The target is a DUF6265 domain-containing protein from Sandaracinus amylolyticus.

Target sequence: MMATTTTKTKGLVAAIALAIGACGGSCPEARTTTATAGGTGPLAGYGFLAGTWVADHDDGARTEETWTVPRGSVMPGSSHTEAADGRTRSWESLRIEQRGDAIFYVALPVGADGETSFAAVELEADRAVFENPQHDFPQRITYQLEGPEILRATVSDLGGATQTTWRMRREAR

Starting minibinder: MIEEVESVEEFLEEHPDFEELPEPPGDPGFMNVYASYATEEERALFFYDEDGRLRVAIFPRRR

In silico complex, binder last:
Amino acid sequence: MMATTTTKTKGLVAAIALAIGACGGSCPEARTTTATAGGTGPLAGYGFLAGTWVADHDDGARTEETWTVPRGSVMPGSSHTEAADGRTRSWESLRIEQRGDAIFYVALPVGADGETSFAAVELEADRAVFENPQHDFPQRITYQLEGPEILRATVSDLGGATQTTWRMRREAR
Amino acid sequence: MIEEVESVEEFLEEHPDFEELPEPPGDPGFMNVYASYATEEERALFFYDEDGRLRVAIFPRRR
Repeated sequence: MMATTTTKTKGLVAAIALAIGACGGSCPEARTTTATAGGTGPLAGYGFLAGTWVADHDDGARTEETWTVPRGSVMPGSSHTEAADGRTRSWESLRIEQRGDAIFYVALPVGADGETSFAAVELEADRAVFENPQHDFPQRITYQLEGPEILRATVSDLGGATQTTWRMRREAR
Repeated sequence: MIEEVESVEEFLEEHPDFEELPEPPGDPGFMNVYASYATEEERALFFYDEDGRLRVAIFPRRR
């Protein structure tokens, strides 16, 4: 456990989270998990994302992002931004899914000519990082809980030099 | 790279070779995307950040 409260802010050090690892499995660093944010199956560690998250933007737009509780090998989600006048400004369909021994964050923004997949590279009880080095931008998508009610979402290049962040609050539904 | 801009129109006056991409605008993981533009070499994605500032992200266009 432990840990890692502040030390895990960067890098892939936390790649050992959940330890689905090379060591053959039975939780080297135990489980951890801790991961008791909900859900079952190989995606259970992403359960902290489950629910409805809302950002009210200063231009009057509102973004709502939802994720199901993970079960089985696919965890669907979506993100939708409504402009101040009530029209849909943008949206994307999302999922986190298992592909063999790997996990991917998959996005299909409206208007895109295909899906973009980001490989999972870090998972902690309150944090998940996904990367695609071949994508132009973003190459990294990071989710970080800041307490139980705020989810920070960051998009960036791989070095982190170019990035932007949004914060969403959890909404009961 | 990501920079603050006063408006899309002001950006386009300084960068007249950018043309609007088909709707709707979007890119993986971005929230509140307002518009998307491109040249042959670059894409420009306009969005509002968490503080309500209009930003443009400019990056190479995929080939």

All structures and binding effects described here are predicted by computation rather than measured in a laboratory.

## Variant 1

Problem: Binder Pro28 rests against target Ala107, Pro109, Thr116, Phe118 and His135, and binder Phe59 against target Phe137. What do p.Pro28Val and p.Phe59Tyr do?

Solution: The variant ranks worse, so the starting design remains the incumbent. The binder shifts, moving its Val28 to target Pro138 and Ile141, while its Tyr59 meets target Asp136 and Phe137. Losing the original loop packing may outweigh these new contacts.

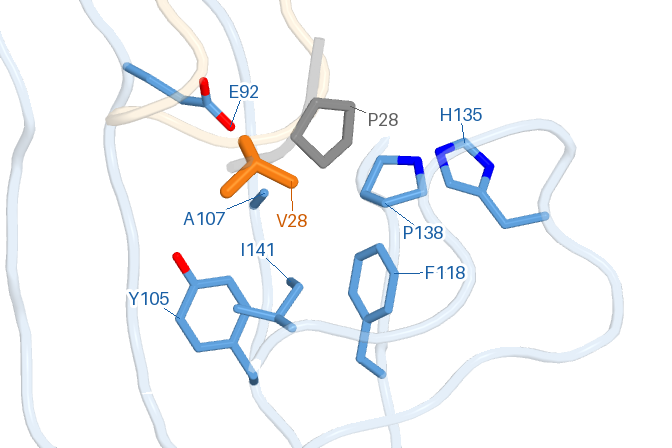
The p.Pro28Val site, with the old side chain gray, the new one orange, and target residues including Phe118, Pro138 and Ile141 blue. Throughout, dashed lines are the polar contacts of just the one model drawn; the description keeps to bonds found in a majority of the models.

## Variant 2

Problem: Binder Tyr48 touches target Asp59 and makes a backbone hydrogen bond to target Trp166, while binder Glu50 forms a salt bridge with target Arg167. How do p.Tyr48Lys and p.Glu50Gln fare?

Solution: They are predicted to weaken binding. In a shifted pose, binder Lys48 only grazes the old partners, and binder Gln50 contacts target Trp166 and the Arg167 backbone. Lost aromatic packing and charge pairing are plausible costs.

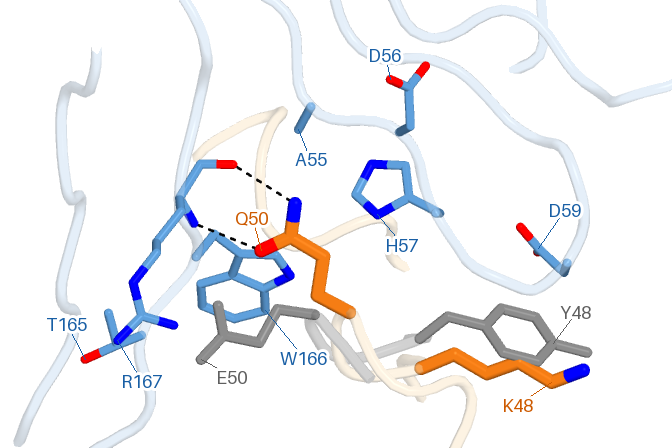
Substitutions p.Glu50Gln and p.Tyr48Lys beside target Asp59, Trp166 and Arg167.

## Variant 3

Problem: Binder Pro24 lies against target Val110. Binder Asp27 brushes target Glu92, Pro109, Phe137 and Pro138, binder Tyr34 grazes target Arg89, and binder Ala57 has no steady partner. What follows from p.Pro24Tyr, p.Asp27Ala, p.Tyr34Arg and p.Ala57Val?

Solution: This variant ranks better and becomes the incumbent. The binder repositions: its Tyr24 hydrogen-bonds to the target Phe137 backbone, its Val57 packs against that residue, and its Ala27 stays peripheral. Binder Arg34 forms a salt bridge with target Asp59, despite the positive target Arg89 nearby. Any of these gains could contribute.

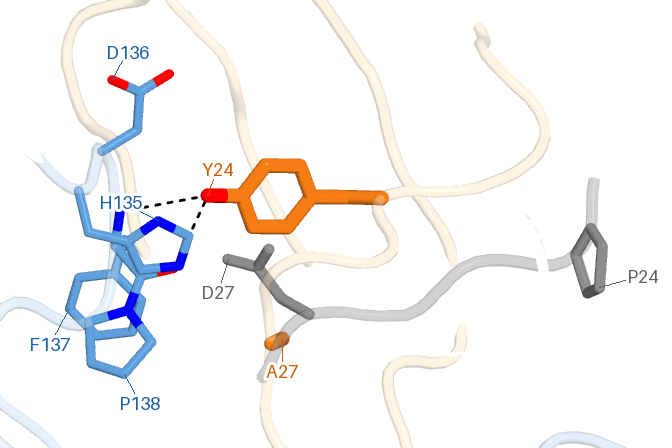
Substitutions p.Pro24Tyr and p.Asp27Ala near target Phe137 and Pro138, with the old binder laid onto the new pose.

## Variant 4

Problem: Binder Pro28 now contacts target Pro138, Ile141 and Val155, and the binder Gly29 backbone hydrogen-bonds to target Thr81 and Glu92. Binder Phe30 meets target Ala153, Val155 and Trp166; binder Phe47 meets target Thr164 and Trp166. What about p.Pro28Asp, p.Gly29Ala, p.Phe30Gln and p.Phe47Met?

Solution: The set is predicted to be highly damaging. Binder Met47 keeps the old partners, but the pose changes, binder Gln30 leaves the hydrophobic patch, and binder Asp28 approaches the like-charged target Asp136. Polar side chains probably suit this nonpolar surface poorly.

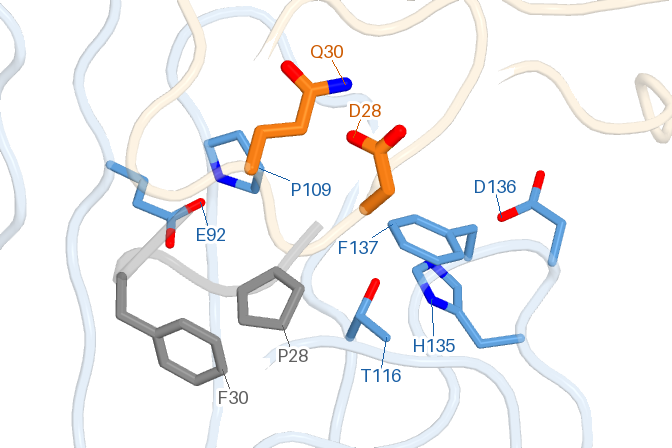
Substitutions p.Phe30Gln and p.Pro28Asp near target Glu92, His135 and Asp136, with the old binder superimposed on the new pose.

## Variant 5

Problem: Binder Pro25 touches target Pro109 and Ala112. The binder's Gly29 bonds to target Thr81 and Glu92, its Phe30 occupies the hydrophobic patch, and its Glu50 pairs with target Arg167. How do p.Pro25Phe, p.Gly29Arg, p.Phe30Trp and p.Glu50Gln compare?

Solution: Together they rank far worse. Binder Trp30 retains the patch and adds a hydrogen bond to target Glu65, but the Arg167 salt bridge disappears, as do hydrogen bonds from binder Gly26 and Asn32. The added bulk may distort the loop.

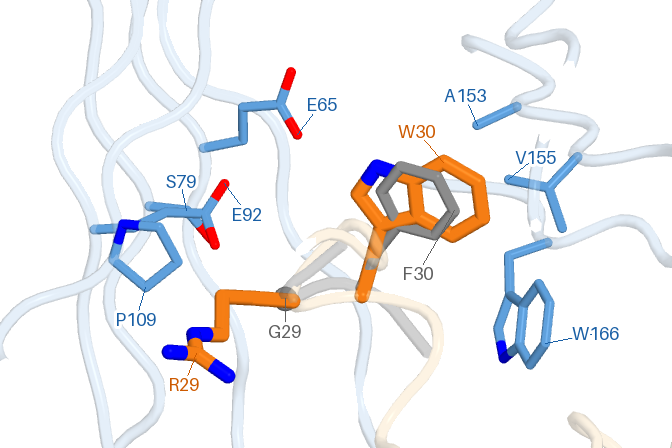
Substitutions p.Phe30Trp and p.Gly29Arg among target Glu65, Glu92, Val155 and Trp166.

## Variant 6

Problem: The binder Gly26 backbone hydrogen-bonds to target His135, and binder Arg34 pairs with target Asp59. What happens with p.Gly26Pro and p.Arg34Leu?

Solution: Binding is predicted to weaken greatly. Both interactions vanish as the binder moves, leaving its Pro26 against target Ser90. Proline restricts the backbone and lacks an amide hydrogen, and leucine cannot form a salt bridge, so either could be responsible.

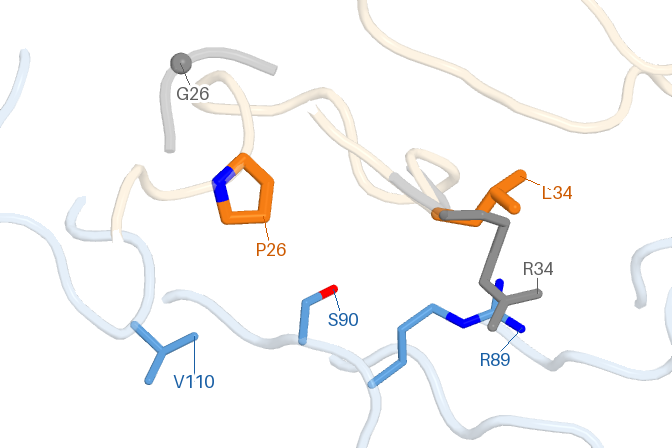
Substitutions p.Gly26Pro and p.Arg34Leu near target Arg89, Ser90 and Val110, with the old binder overlaid on the new pose.

## Variant 7

Problem: Binder Met31 sits against target Phe137, Val155 and Trp166, and binder Phe59 against target Asp136 and Phe137. Where do p.Met31Tyr and p.Phe59Leu leave the design?

Solution: It ranks far worse than the incumbent. The binder cannot be placed reliably on the target, so contacts offer no explanation.

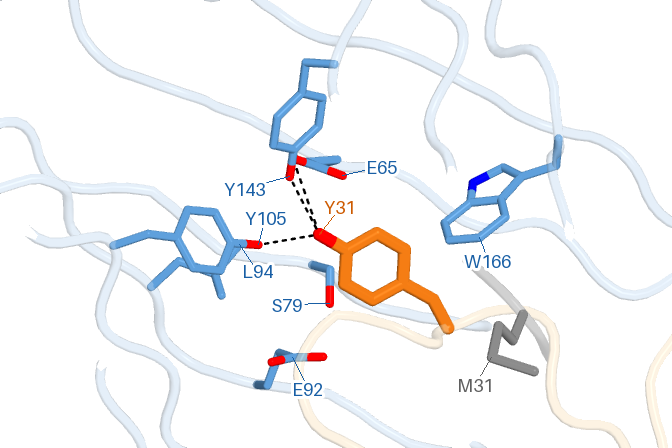
Substitution p.Met31Tyr with target Glu65, Glu92, Tyr143 and Trp166.

## Variant 8

Problem: The binder's Pro25 contacts target Pro109 and Ala112, its Arg34 target Asp59, and its Phe47 target Thr164 and Trp166; its Gly52 skims target Asp58. What comes of p.Pro25Tyr, p.Arg34Ser, p.Phe47Trp and p.Gly52Ser?

Solution: The combination is predicted to be strongly deleterious. Binder Trp47 and Ser52 hydrogen-bond to target Thr164 and Asp58, respectively. These gains apparently cannot offset a shifted pose that lacks the Asp59 salt bridge and the hydrogen bonds of binder Tyr24 and Gly26.

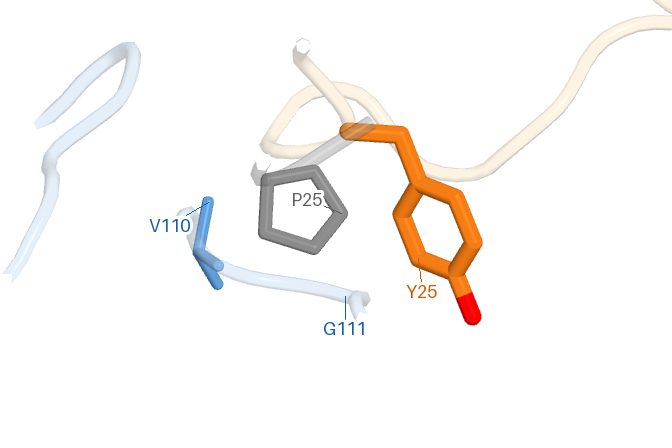
Substitution p.Pro25Tyr beside target Val110 and Gly111, with the old binder laid onto the new pose.

## Variant 9

Problem: Binder Met31 touches target Phe137, Val155 and Trp166. Binder Asn32 touches target His57 and hydrogen-bonds to target Asp59 and Arg89. What is the effect of p.Met31Phe and p.Asn32Phe?

Solution: The pair ranks far worse. The binder shifts, and neither new ring finds a lasting contact. Rigid rings may fit poorly where a flexible chain and a small polar amide sit in the incumbent.

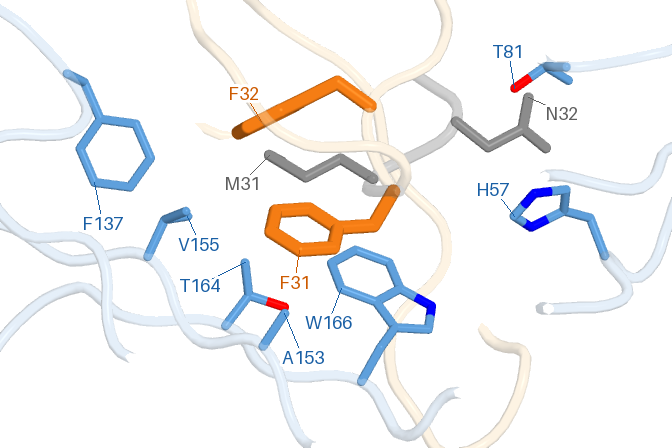
Substitutions p.Met31Phe and p.Asn32Phe with target His57, Phe137 and Trp166.

## Variant 10

Problem: Binder Glu3 has no steady target contact, while binder Pro25 rests on target Pro109 and Ala112. How do p.Glu3Ile and p.Pro25Lys fare?

Solution: They are predicted to be beneficial, and both join the incumbent. Binder Lys25 keeps proline's partners, adds target Gly111 and hydrogen-bonds to the target Val110 backbone. Its long, amine-tipped chain can both pack and donate a bond. Binder Ile3 does not engage the target, making lysine the likelier contributor, although neither is tested alone.

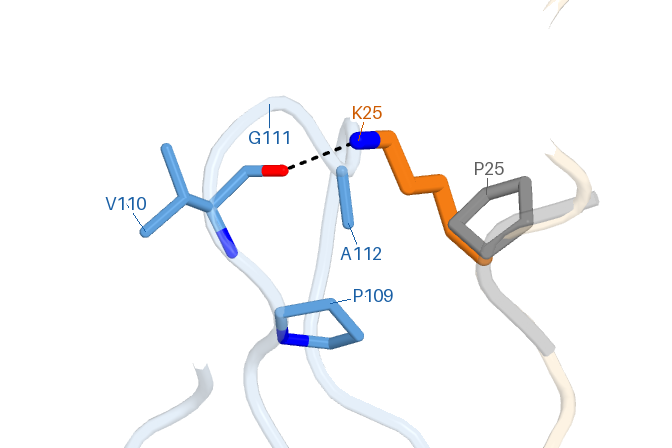
Substitution p.Pro25Lys beside target Pro109, Val110, Gly111 and Ala112.

## Variant 11

Problem: Binder Tyr24 bonds to the target Phe137 backbone, and binder Phe59 contacts target Asp136 and Phe137. Binder Arg61 brushes that aspartate, while binder Arg62 forms a salt bridge with it and bonds to the target His135 backbone. What do p.Tyr24Trp, p.Phe59Tyr, p.Arg61Met and p.Arg62Glu do?

Solution: Much weaker binding is predicted. Binder Tyr59 keeps its partners in an altered pose, but binder Trp24 lacks the hydrogen bond, and binder Met61 and Glu62 disengage. Reversing a positive charge beside target Asp136 is probably part of the cost.

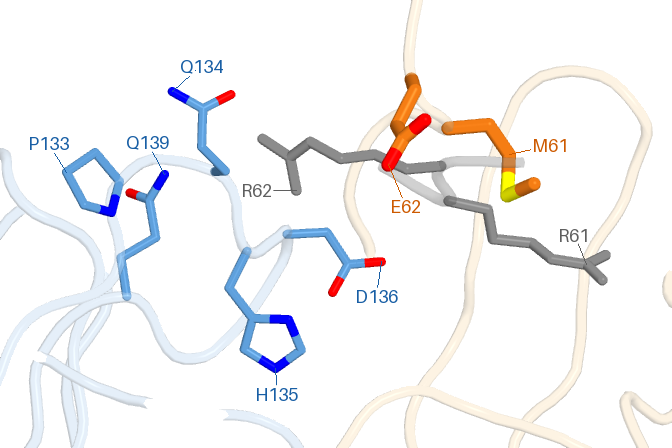
Substitutions p.Arg62Glu and p.Arg61Met near target Gln134, His135 and Asp136.

## Variant 12

Problem: Binder Ser36 has no consistent partner, and binder Phe47 lies on target Thr164 and Trp166. What follows from p.Ser36Thr and p.Phe47Tyr?

Solution: The variant ranks better and takes over as incumbent. Binder Tyr47 preserves the ring packing and hydrogen-bonds to target Thr164, while binder Thr36 remains unengaged. Elsewhere, binder Arg43 gains a salt bridge with target Asp136. Adding a hydroxyl without disturbing the packing plausibly helps, though an indirect effect of Thr36 remains possible.

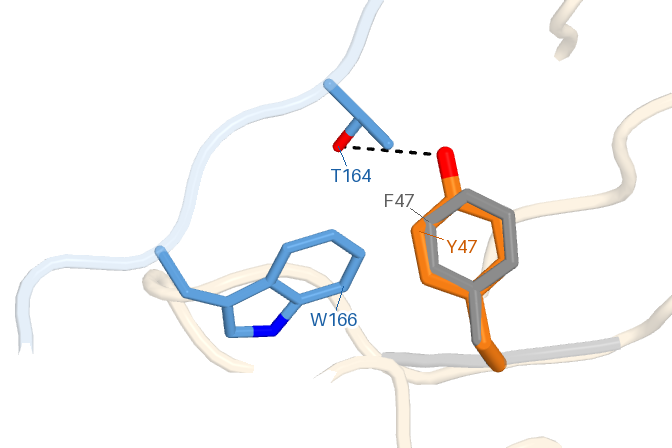
Substitution p.Phe47Tyr beside target Thr164 and Trp166.

## Variant 13

Problem: Binder Gly26, Tyr47 and Glu50 hydrogen-bond to target His135, Thr164 and Arg167, respectively, and binder Arg61 skims target Asp136. What about p.Gly26Asn, p.Tyr47Trp, p.Glu50Asn and p.Arg61Ser?

Solution: These are predicted to be very damaging. Binder Asn26 keeps the backbone bond, but binder Trp47 packs without a hydrogen bond, and binder Asn50 and Ser61 lack steady partners. Binder Lys25 also loses most of its contacts. The losses likely add up.

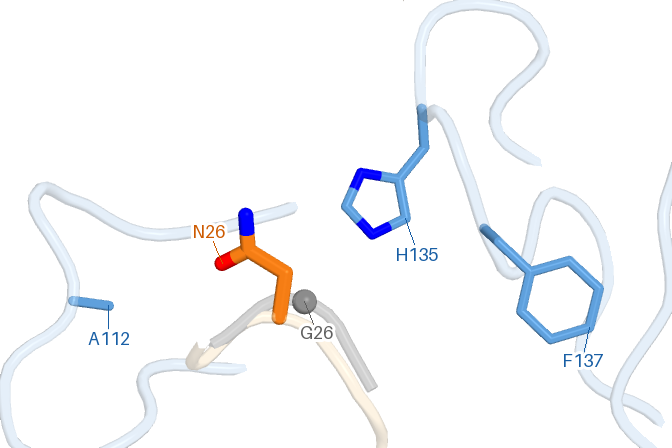
Substitution p.Gly26Asn with target Ala112, His135 and Phe137.

## Variant 14

Problem: The binder's Glu23 grazes target Ser90, and its Lys25 lines the target's Pro109 to Ala112 stretch. Its Phe30 contacts target Ala153, Val155, Trp166 and Met168, and its Asn32 bridges target Asp59 and Arg89. How do p.Glu23Asp, p.Lys25Pro, p.Phe30Leu and p.Asn32Asp compare?

Solution: They rank far worse. Binder Pro25 retains only target Ala112, and binder Leu30 loses target Ala153 and Val155. Binder Asp32 forms a salt bridge with target Arg89 but abandons target Asp59. Reduced packing and repulsion between the aspartates may both matter.

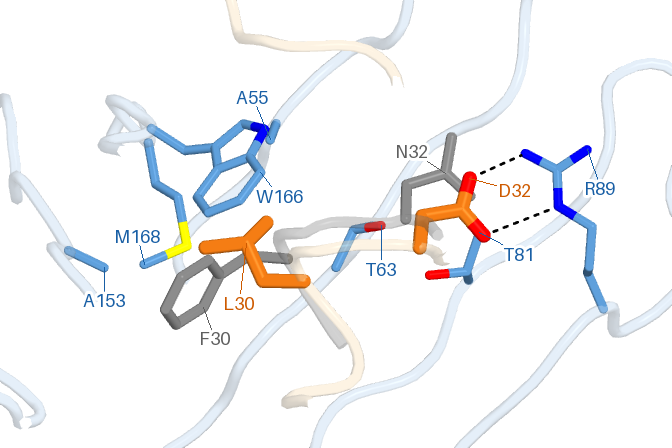
Substitutions p.Phe30Leu and p.Asn32Asp among target Thr63, Arg89, Trp166 and Met168.

## Variant 15

Problem: Binder Tyr24 bonds to the target Phe137 backbone, and binder Pro28 nestles against target Pro138 and Val155. What happens with p.Tyr24Ser and p.Pro28Gln?

Solution: The pair is predicted to weaken binding sharply. The binder moves, its Ser24 disengages, and its Gln28 makes only glancing contacts. Serine is probably too short to replace tyrosine, while glutamine lacks proline's compact, rigid shape.

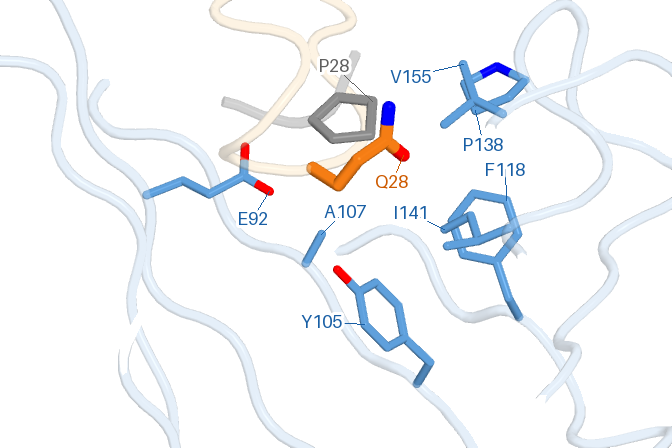
Substitution p.Pro28Gln with target Glu92, Phe118, Pro138 and Val155.

## Variant 16

Problem: Binder Asn32 hydrogen-bonds to target Asp59 and Arg89, while binder Phe59 leans on target Asp136 and Phe137. What comes of p.Asn32Asp and p.Phe59Gln?

Solution: A strongly deleterious effect is predicted. Binder Asp32 again pairs with target Arg89 and loses target Asp59; binder Gln59 keeps its neighbours but has no ring. Asparagine both donates and accepts hydrogen bonds, which may suit these oppositely charged partners, although no variant isolates its role.

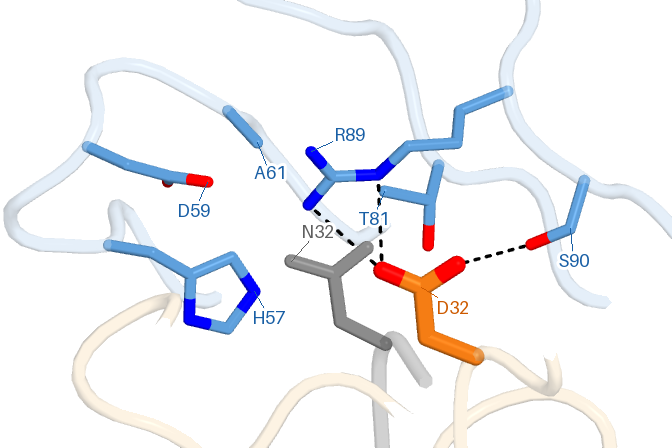
Substitution p.Asn32Asp among target Asp59, Thr81, Arg89 and Ser90.

## Variant 17

Problem: The binder's Ile2 contacts target Thr162, Gln163 and Thr164, and its Tyr47 target Thr164 and Trp166. Its Asp51 brushes target Asp58, and its Phe59 meets target Asp136 and Phe137. Where do p.Ile2Val, p.Tyr47His, p.Asp51Trp and p.Phe59Leu leave the design?

Solution: It ranks far worse. Binder Trp51 gains a backbone hydrogen bond with target Asp58, but the smaller binder Val2, His47 and Leu59 each lose partners. Thinner packing, especially around target Thr164, is a likely cost.

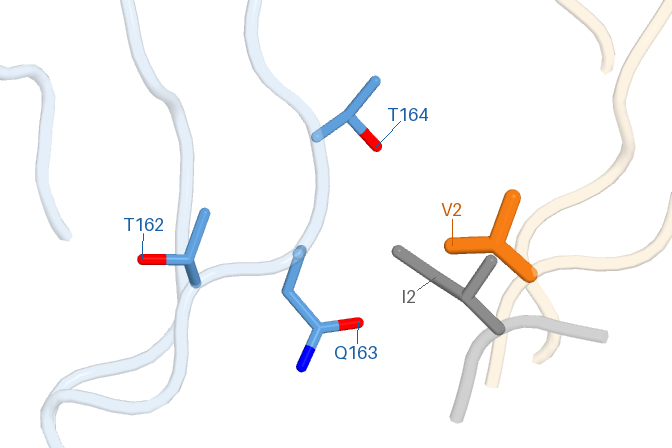
Substitution p.Ile2Val beside target Thr162, Gln163 and Thr164.

## What the predictions favor

Variant 12 is the overall best, ranking far better than the start, with a confidently predicted interface. It carries p.Glu3Ile, p.Pro24Tyr, p.Pro25Lys, p.Asp27Ala, p.Tyr34Arg, p.Ser36Thr, p.Phe47Tyr and p.Ala57Val.

Final minibinder: MIIEVESVEEFLEEHPDFEELPEYKGAPGFMNVRATYATEEERALFYYDEDGRLRVVIFPRRR

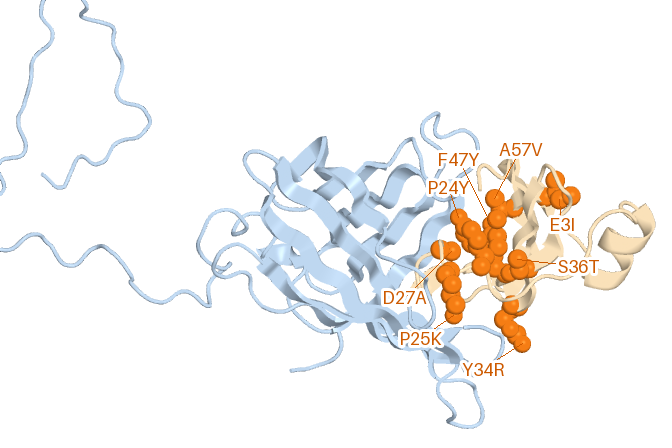
The final complex, with the target pale blue, the binder pale orange, and side chains that differ from the start as orange spheres.

Because substitutions always come in groups here, individual preferences are inferences. The predictions favor a nonpolar binder loop, with Pro28, Phe30 and Met31 covering target Phe137, Pro138, Val155 and Trp166. Binder Val57 and Phe59 add packing against target Phe137, as binder Ile2 does around target Thr164. Glycines at binder positions 26 and 29 supply backbone hydrogen bonds without bulk.

Around this core, the favored side chains reach specific polar partners: binder Tyr24 and Lys25 for the target backbone, binder Asn32 for target Asp59 and Arg89, and binder Tyr47 for target Thr164. Charges are complementary, with binder Arg34 facing target Asp59, binder Arg43 and Arg62 facing target Asp136, and binder Glu50 facing target Arg167.

The predictions disfavor polar replacements at binder positions 28 and 30, extra bulk at 29 through 32, acids at 32 or 62, and trading established salt bridges for scattered new contacts.